The surface that the binder covers on its target, a cupin domain-containing protein, consists of a long loop bearing both nonpolar and charged side chains, together with neighbouring strands and shorter loops. The binder is a 126-residue nanobody (VHH). All structures and binding outcomes described here are computational predictions, not measurements.

Target sequence: MIPYTTLDSIIAQMPERTGHTLLDEDQGCVKGCRMGVSLYRSTEYHMPQKHDDQEGFFVLDGKGYALVGGEEIPLLPGTAFMVPAHTDHVIRRDPSCDCCKVLWFHAAVE

Starting nanobody sequence: EVQLVESGGGLVQPGGSLRLSCAASGFDDDFGSMYWVRQAPGKGLEWVATIMSPGSIKYYVDSVKGRFTISRDNAKKSLYLQMNSLRAEDTAVYYCARQGDTSRGGSDDLDDLGYRGQGTLVTVSS

Residues are numbered sequentially along each chain, not by an antibody scheme. Each mutant is made from, and compared with, the best design so far, called the template.

The first mutant carries Tyr59Phe in CDR2, where the tyrosine lies against target Tyr45. It is predicted to stick to the target better than the starting design and becomes the template. The phenylalanine keeps the Tyr45 contact and also reaches target Leu67, suggesting that a ring without a hydroxyl suits this largely nonpolar patch.

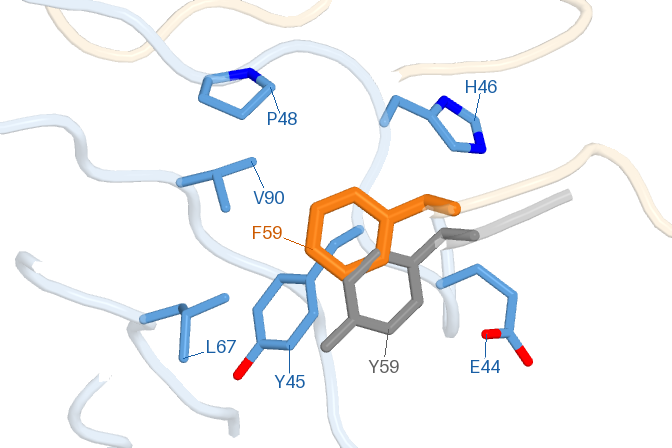
Binder Tyr59Phe, with the old side chain in gray, the new one in orange and target residues, including Tyr45 and Leu67, in blue. Throughout, dashed lines are the polar contacts of just the one model drawn; only those that persist from model to model count as bonds in the text.

Tyr35Phe alters a CDR1 residue that rests on target Met47 and hydrogen-bonds to the backbone of Pro48. With this substitution in place, modelled binding is plausibly stronger, and the change is carried forward. Phe35 gives up the hydrogen bond but packs against both Met47 and Pro48, so nonpolar contact may matter more here. Elsewhere, binder Arg104 gains contacts with target Asp53 and His106 while other CDR3 hydrogen bonds lapse, so the cause need not be wholly local.

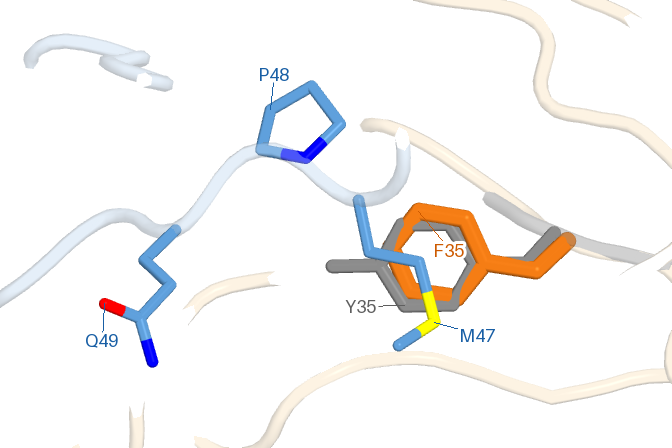
Binder Tyr35Phe beside target Met47, Pro48 and Gln49.

Phe35Met replaces that ring, which covers target Met47 and Pro48, with a flexible thioether chain. When it is applied, binding is expected to go down, and the template keeps Phe35. Methionine retains only the Met47 contact, which suggests that hydrophobicity alone cannot stand in for a broad, flat ring.

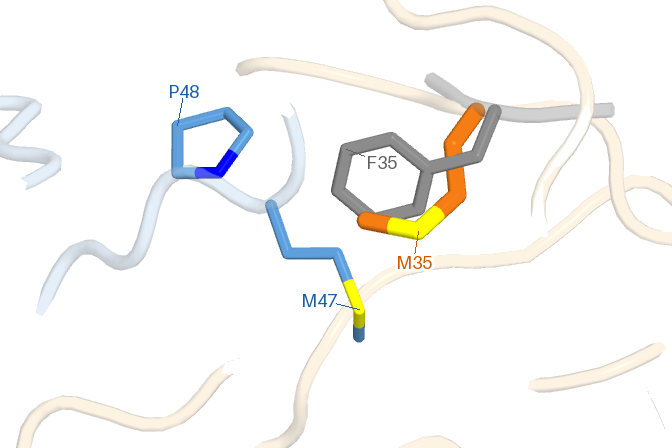
Binder Phe35Met beside target Met47 and Pro48.

In CDR3, Gln99Tyr changes a residue that leans on target Gln49. Predicted affinity improves, and this mutant becomes the template. Tyr99 extends across target Met47, Pro48 and Gln49, probably burying more of the loop that binder Phe35 already touches. The rest of CDR3 also adjusts: Asp101 forms a backbone-to-backbone hydrogen bond with target Asp52, Arg104 makes a salt bridge to the same residue, and Ser107 hydrogen-bonds to target Gln49.

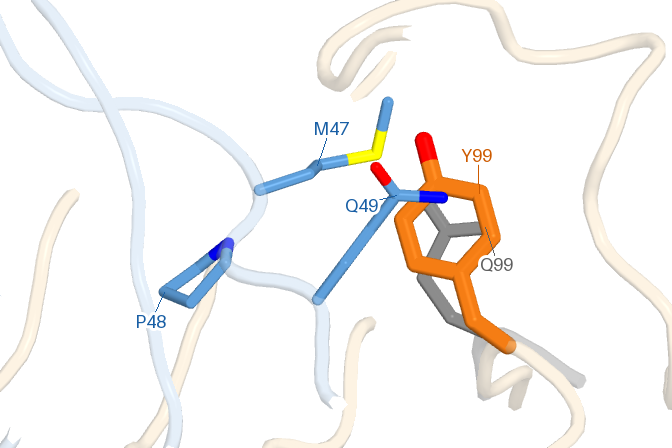
Binder Gln99Tyr with target Met47, Pro48 and Gln49.

Tyr99Ile exchanges the ring spanning target Met47 to Gln49 for a branched aliphatic group. The mutant is predicted to hold the target far less well than the template and is set aside. Isoleucine reaches only Gln49, and the links from binder Asp101 and Arg104 to target Asp52 disappear. A short side chain that branches near the backbone may both uncover the target loop and unsettle CDR3.

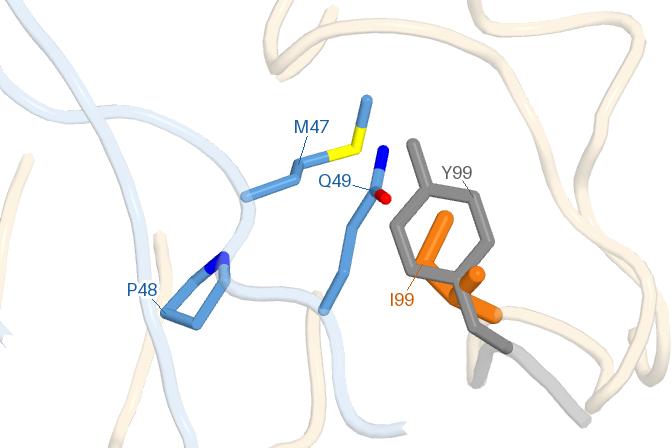
Binder Tyr99Ile with target Met47, Pro48 and Gln49.

Phe59Tyr restores the hydroxyl to the CDR2 ring, which in the current template contacts only target Tyr45. With tyrosine back in place, computed binding is much weaker, so Phe59 stays. The ring still meets Tyr45, and its own contacts do not explain the size of the drop. A cost of partly burying the hydroxyl may contribute, as may the loss of hydrogen bonds from binder Ser107 and Asp108 to target Gln49 and Met47.

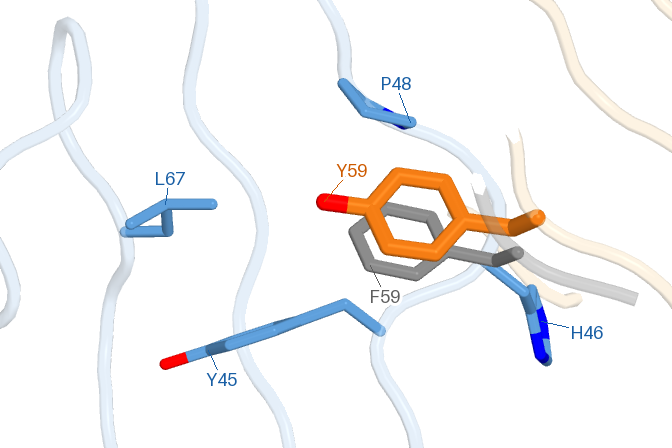
Binder Phe59Tyr among target Tyr45, His46, Pro48 and Leu67.

Leu110Val shortens a CDR3 side chain that touches target Met47. If it is applied, binding is expected to stay about level, and the template retains leucine. Valine also touches Met47, so the smaller hydrophobic group appears to suffice.

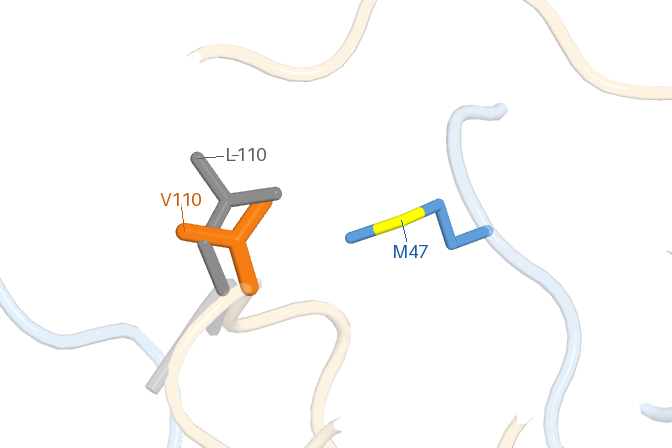
Binder Leu110Val next to target Met47.

Asp109Asn removes the charge from a CDR3 residue that lies against target Arg17 and Thr18, forms a salt bridge with Arg17 and hydrogen-bonds to the backbone of Thr18 and Gly19. Predicted affinity declines from that of the template, and the substitution is dropped. Asparagine keeps the packing against Arg17 and the bond to Gly19, but loses the salt bridge and its hold on Thr18. Since the two side chains are nearly alike in shape, the carboxylate is probably what this site favors.

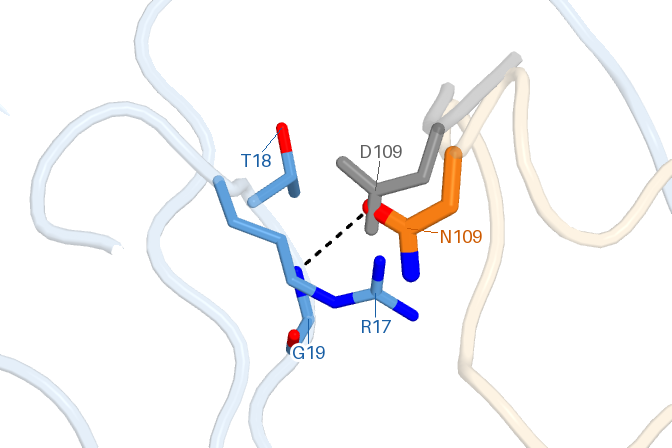
Binder Asp109Asn with target Arg17, Thr18 and Gly19.

Tyr99Ala trims the side chain lying over target Met47, Pro48 and Gln49 to a methyl group. This binder is predicted to stick less well than the template, which keeps Tyr99. Alanine only grazes Pro48 and Gln49, again pointing to the value of covering the loop. The penalty is milder than with isoleucine, hinting that side-chain shape matters in addition to size.

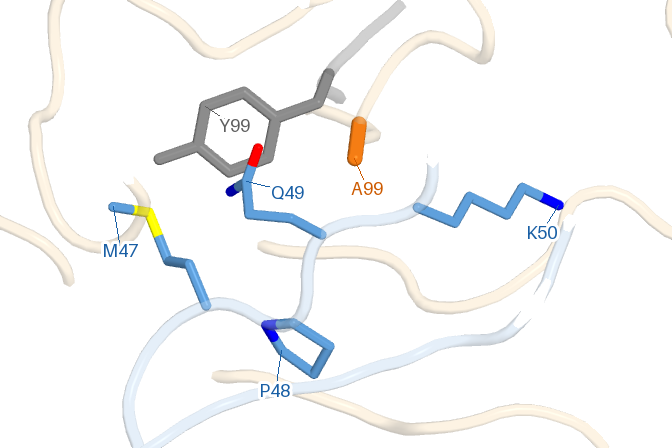
Binder Tyr99Ala with target Met47, Pro48, Gln49 and Lys50.

Asp30Gln neutralizes a CDR1 residue that forms a salt bridge with target Lys50. With glutamine in place, modelled binding is plausibly about the same, and the template is unchanged. A hydrogen bond from the backbone of Gln30 to Lys50 takes the place of the ion pair. Either it compensates or the salt bridge contributes little, as is common on protein surfaces.

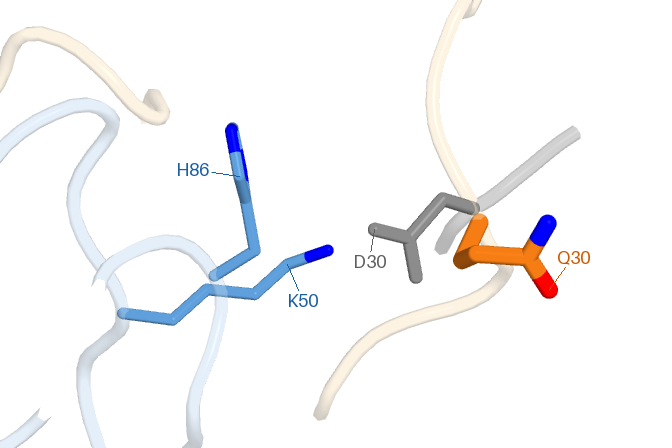
Binder Asp30Gln near target Lys50 and His86.

Asp109Gln puts a longer, neutral amide where the aspartate engages target Arg17 and the backbone of Thr18 and Gly19. On this substitution, binding is expected to fall, so Asp109 remains. Glutamine still lies against Arg17 and Thr18 but makes neither the salt bridge nor the hydrogen bonds, suggesting that packing cannot replace them.

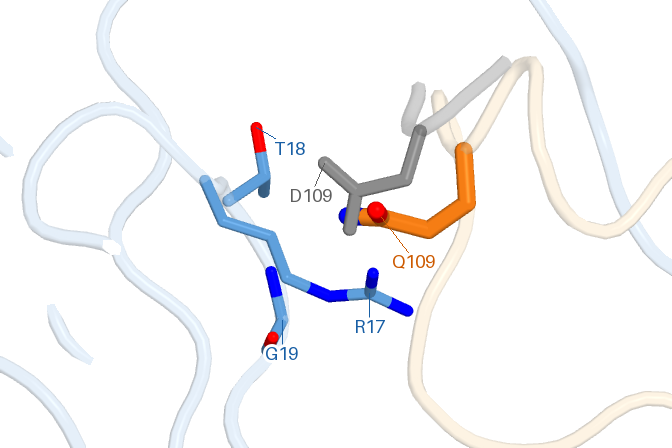
Binder Asp109Gln with target Arg17, Thr18 and Gly19.

Gly106Pro places a rigid ring in CDR3, where glycine only brushes target Gly19, Ser38, Gln49 and Trp104. Computed affinity shows a decline, and the mutant is not kept. Proline packs against target Glu55, Phe57 and Trp104 and bonds through its backbone to Ser38, but binder Arg104 no longer rests on target His106, and binder Ser107 loses a hydrogen bond to Gln49. Restricting the CDR3 backbone may cost more than the new contacts return.

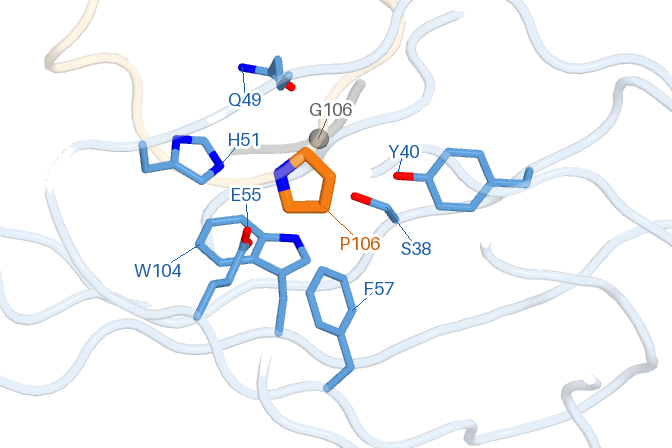
Binder Gly106Pro among target residues including Ser38, Glu55, Phe57 and Trp104.

Gly106Asp introduces a carboxylate at the same lightly engaged position. The mutant is predicted to stick about as well as the template, which retains glycine. Aspartate forms hydrogen bonds with target Ser38, Tyr40 and His89 and fits against Glu55, Phe57 and Trp104. These gains may be offset by repulsion from the negatively charged Glu55 and by contacts lost elsewhere.

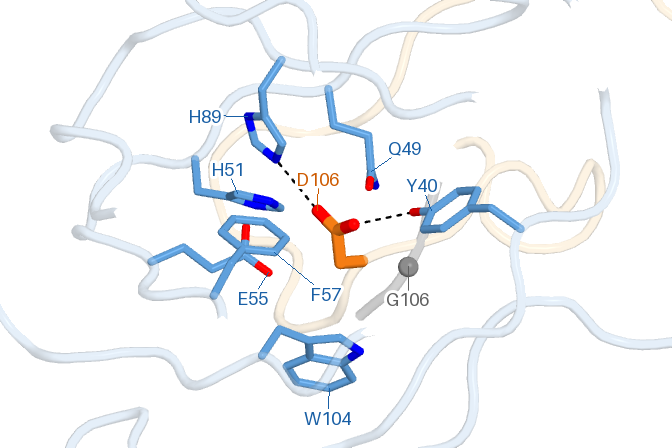
Binder Gly106Asp among target residues including Tyr40, Glu55, Phe57, His89 and Trp104.

Asp109Ser leaves a small hydroxyl side chain in place of the carboxylate held by target Arg17, Thr18 and Gly19. With serine there, modelled binding is far weaker, and the template stands. Serine makes no persistent contact with the target. It apparently lacks both charge and reach, which would explain why it fares worse than either amide.

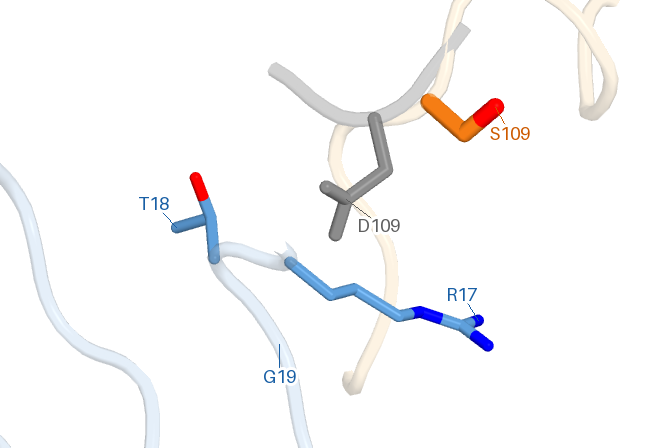
Binder Asp109Ser with target Arg17, Thr18 and Gly19.

Gly32Glu adds a long acidic side chain in CDR1, where glycine makes only glancing contact with target Lys50 and Asp88. If it is applied, binding is expected to drop sharply, so Gly32 is retained. Glutamate lies against Lys50 without forming a salt bridge, and binder Asp30 loses its own bridge to that lysine. Crowding, repulsion from target Asp88 or the loss of glycine's backbone freedom could each be responsible.

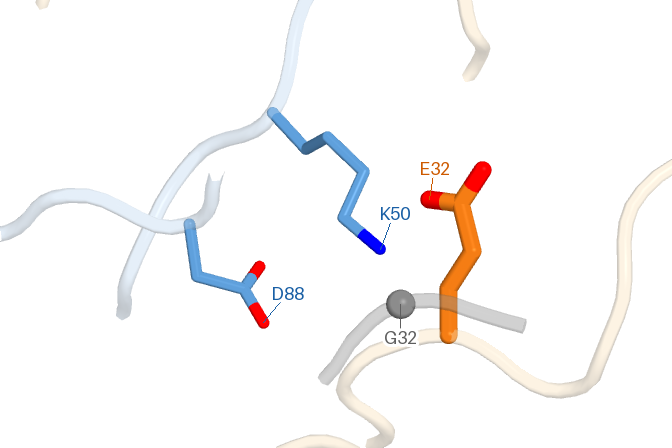
Binder Gly32Glu near target Lys50 and Asp88.

Phe35Leu swaps the CDR1 ring on target Met47 and Pro48 for a branched aliphatic chain. Predicted affinity falls far below that of the template, and the substitution is discarded. Like methionine, leucine touches Met47 but not Pro48, supporting the inference that a ring is needed to span both. Its direct contacts do not explain why the loss is larger than with methionine.

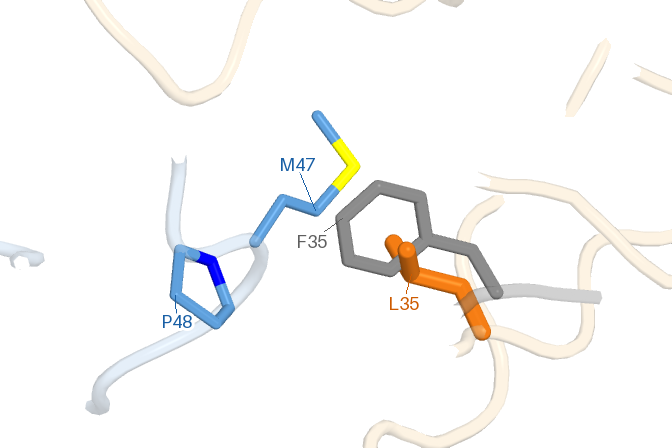
Binder Phe35Leu beside target Met47 and Pro48.

The best design overall combines Tyr35Phe, Tyr59Phe and Gln99Tyr. It is predicted to bind far better than the starting nanobody, although confidence in its modelled interface is only moderate.

Final nanobody sequence: EVQLVESGGGLVQPGGSLRLSCAASGFDDDFGSMFWVRQAPGKGLEWVATIMSPGSIKFYVDSVKGRFTISRDNAKKSLYLQMNSLRAEDTAVYYCARYGDTSRGGSDDLDDLGYRGQGTLVTVSS

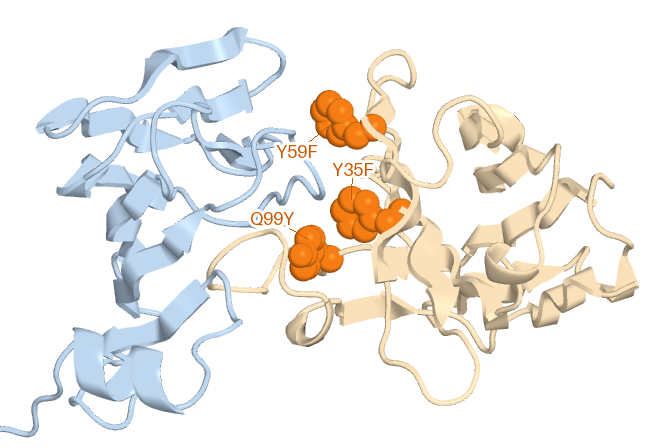
The whole final complex, with the target in pale blue, the binder in pale orange and the side chains introduced by Tyr35Phe, Tyr59Phe and Gln99Tyr as orange spheres.

The predictions favor a binder that covers the target loop from Tyr45 to Gln49 with aromatic rings: phenylalanine at binder position 35 over Met47 and Pro48, tyrosine at 99 along Met47 to Gln49, and phenylalanine at 59 against Tyr45. They also favor aspartate at binder position 109, where it pairs with target Arg17 and bonds to the adjacent backbone. Binder positions 30 and 110 appear more tolerant, accepting glutamine and valine respectively, while the extra contacts of aspartate at 106 bring no predicted gain. The changes they disfavor are a ring hydroxyl at 35 or 59, a non-aromatic side chain at 35 or 99, a neutral residue at 109, proline at 106 and glutamate at 32.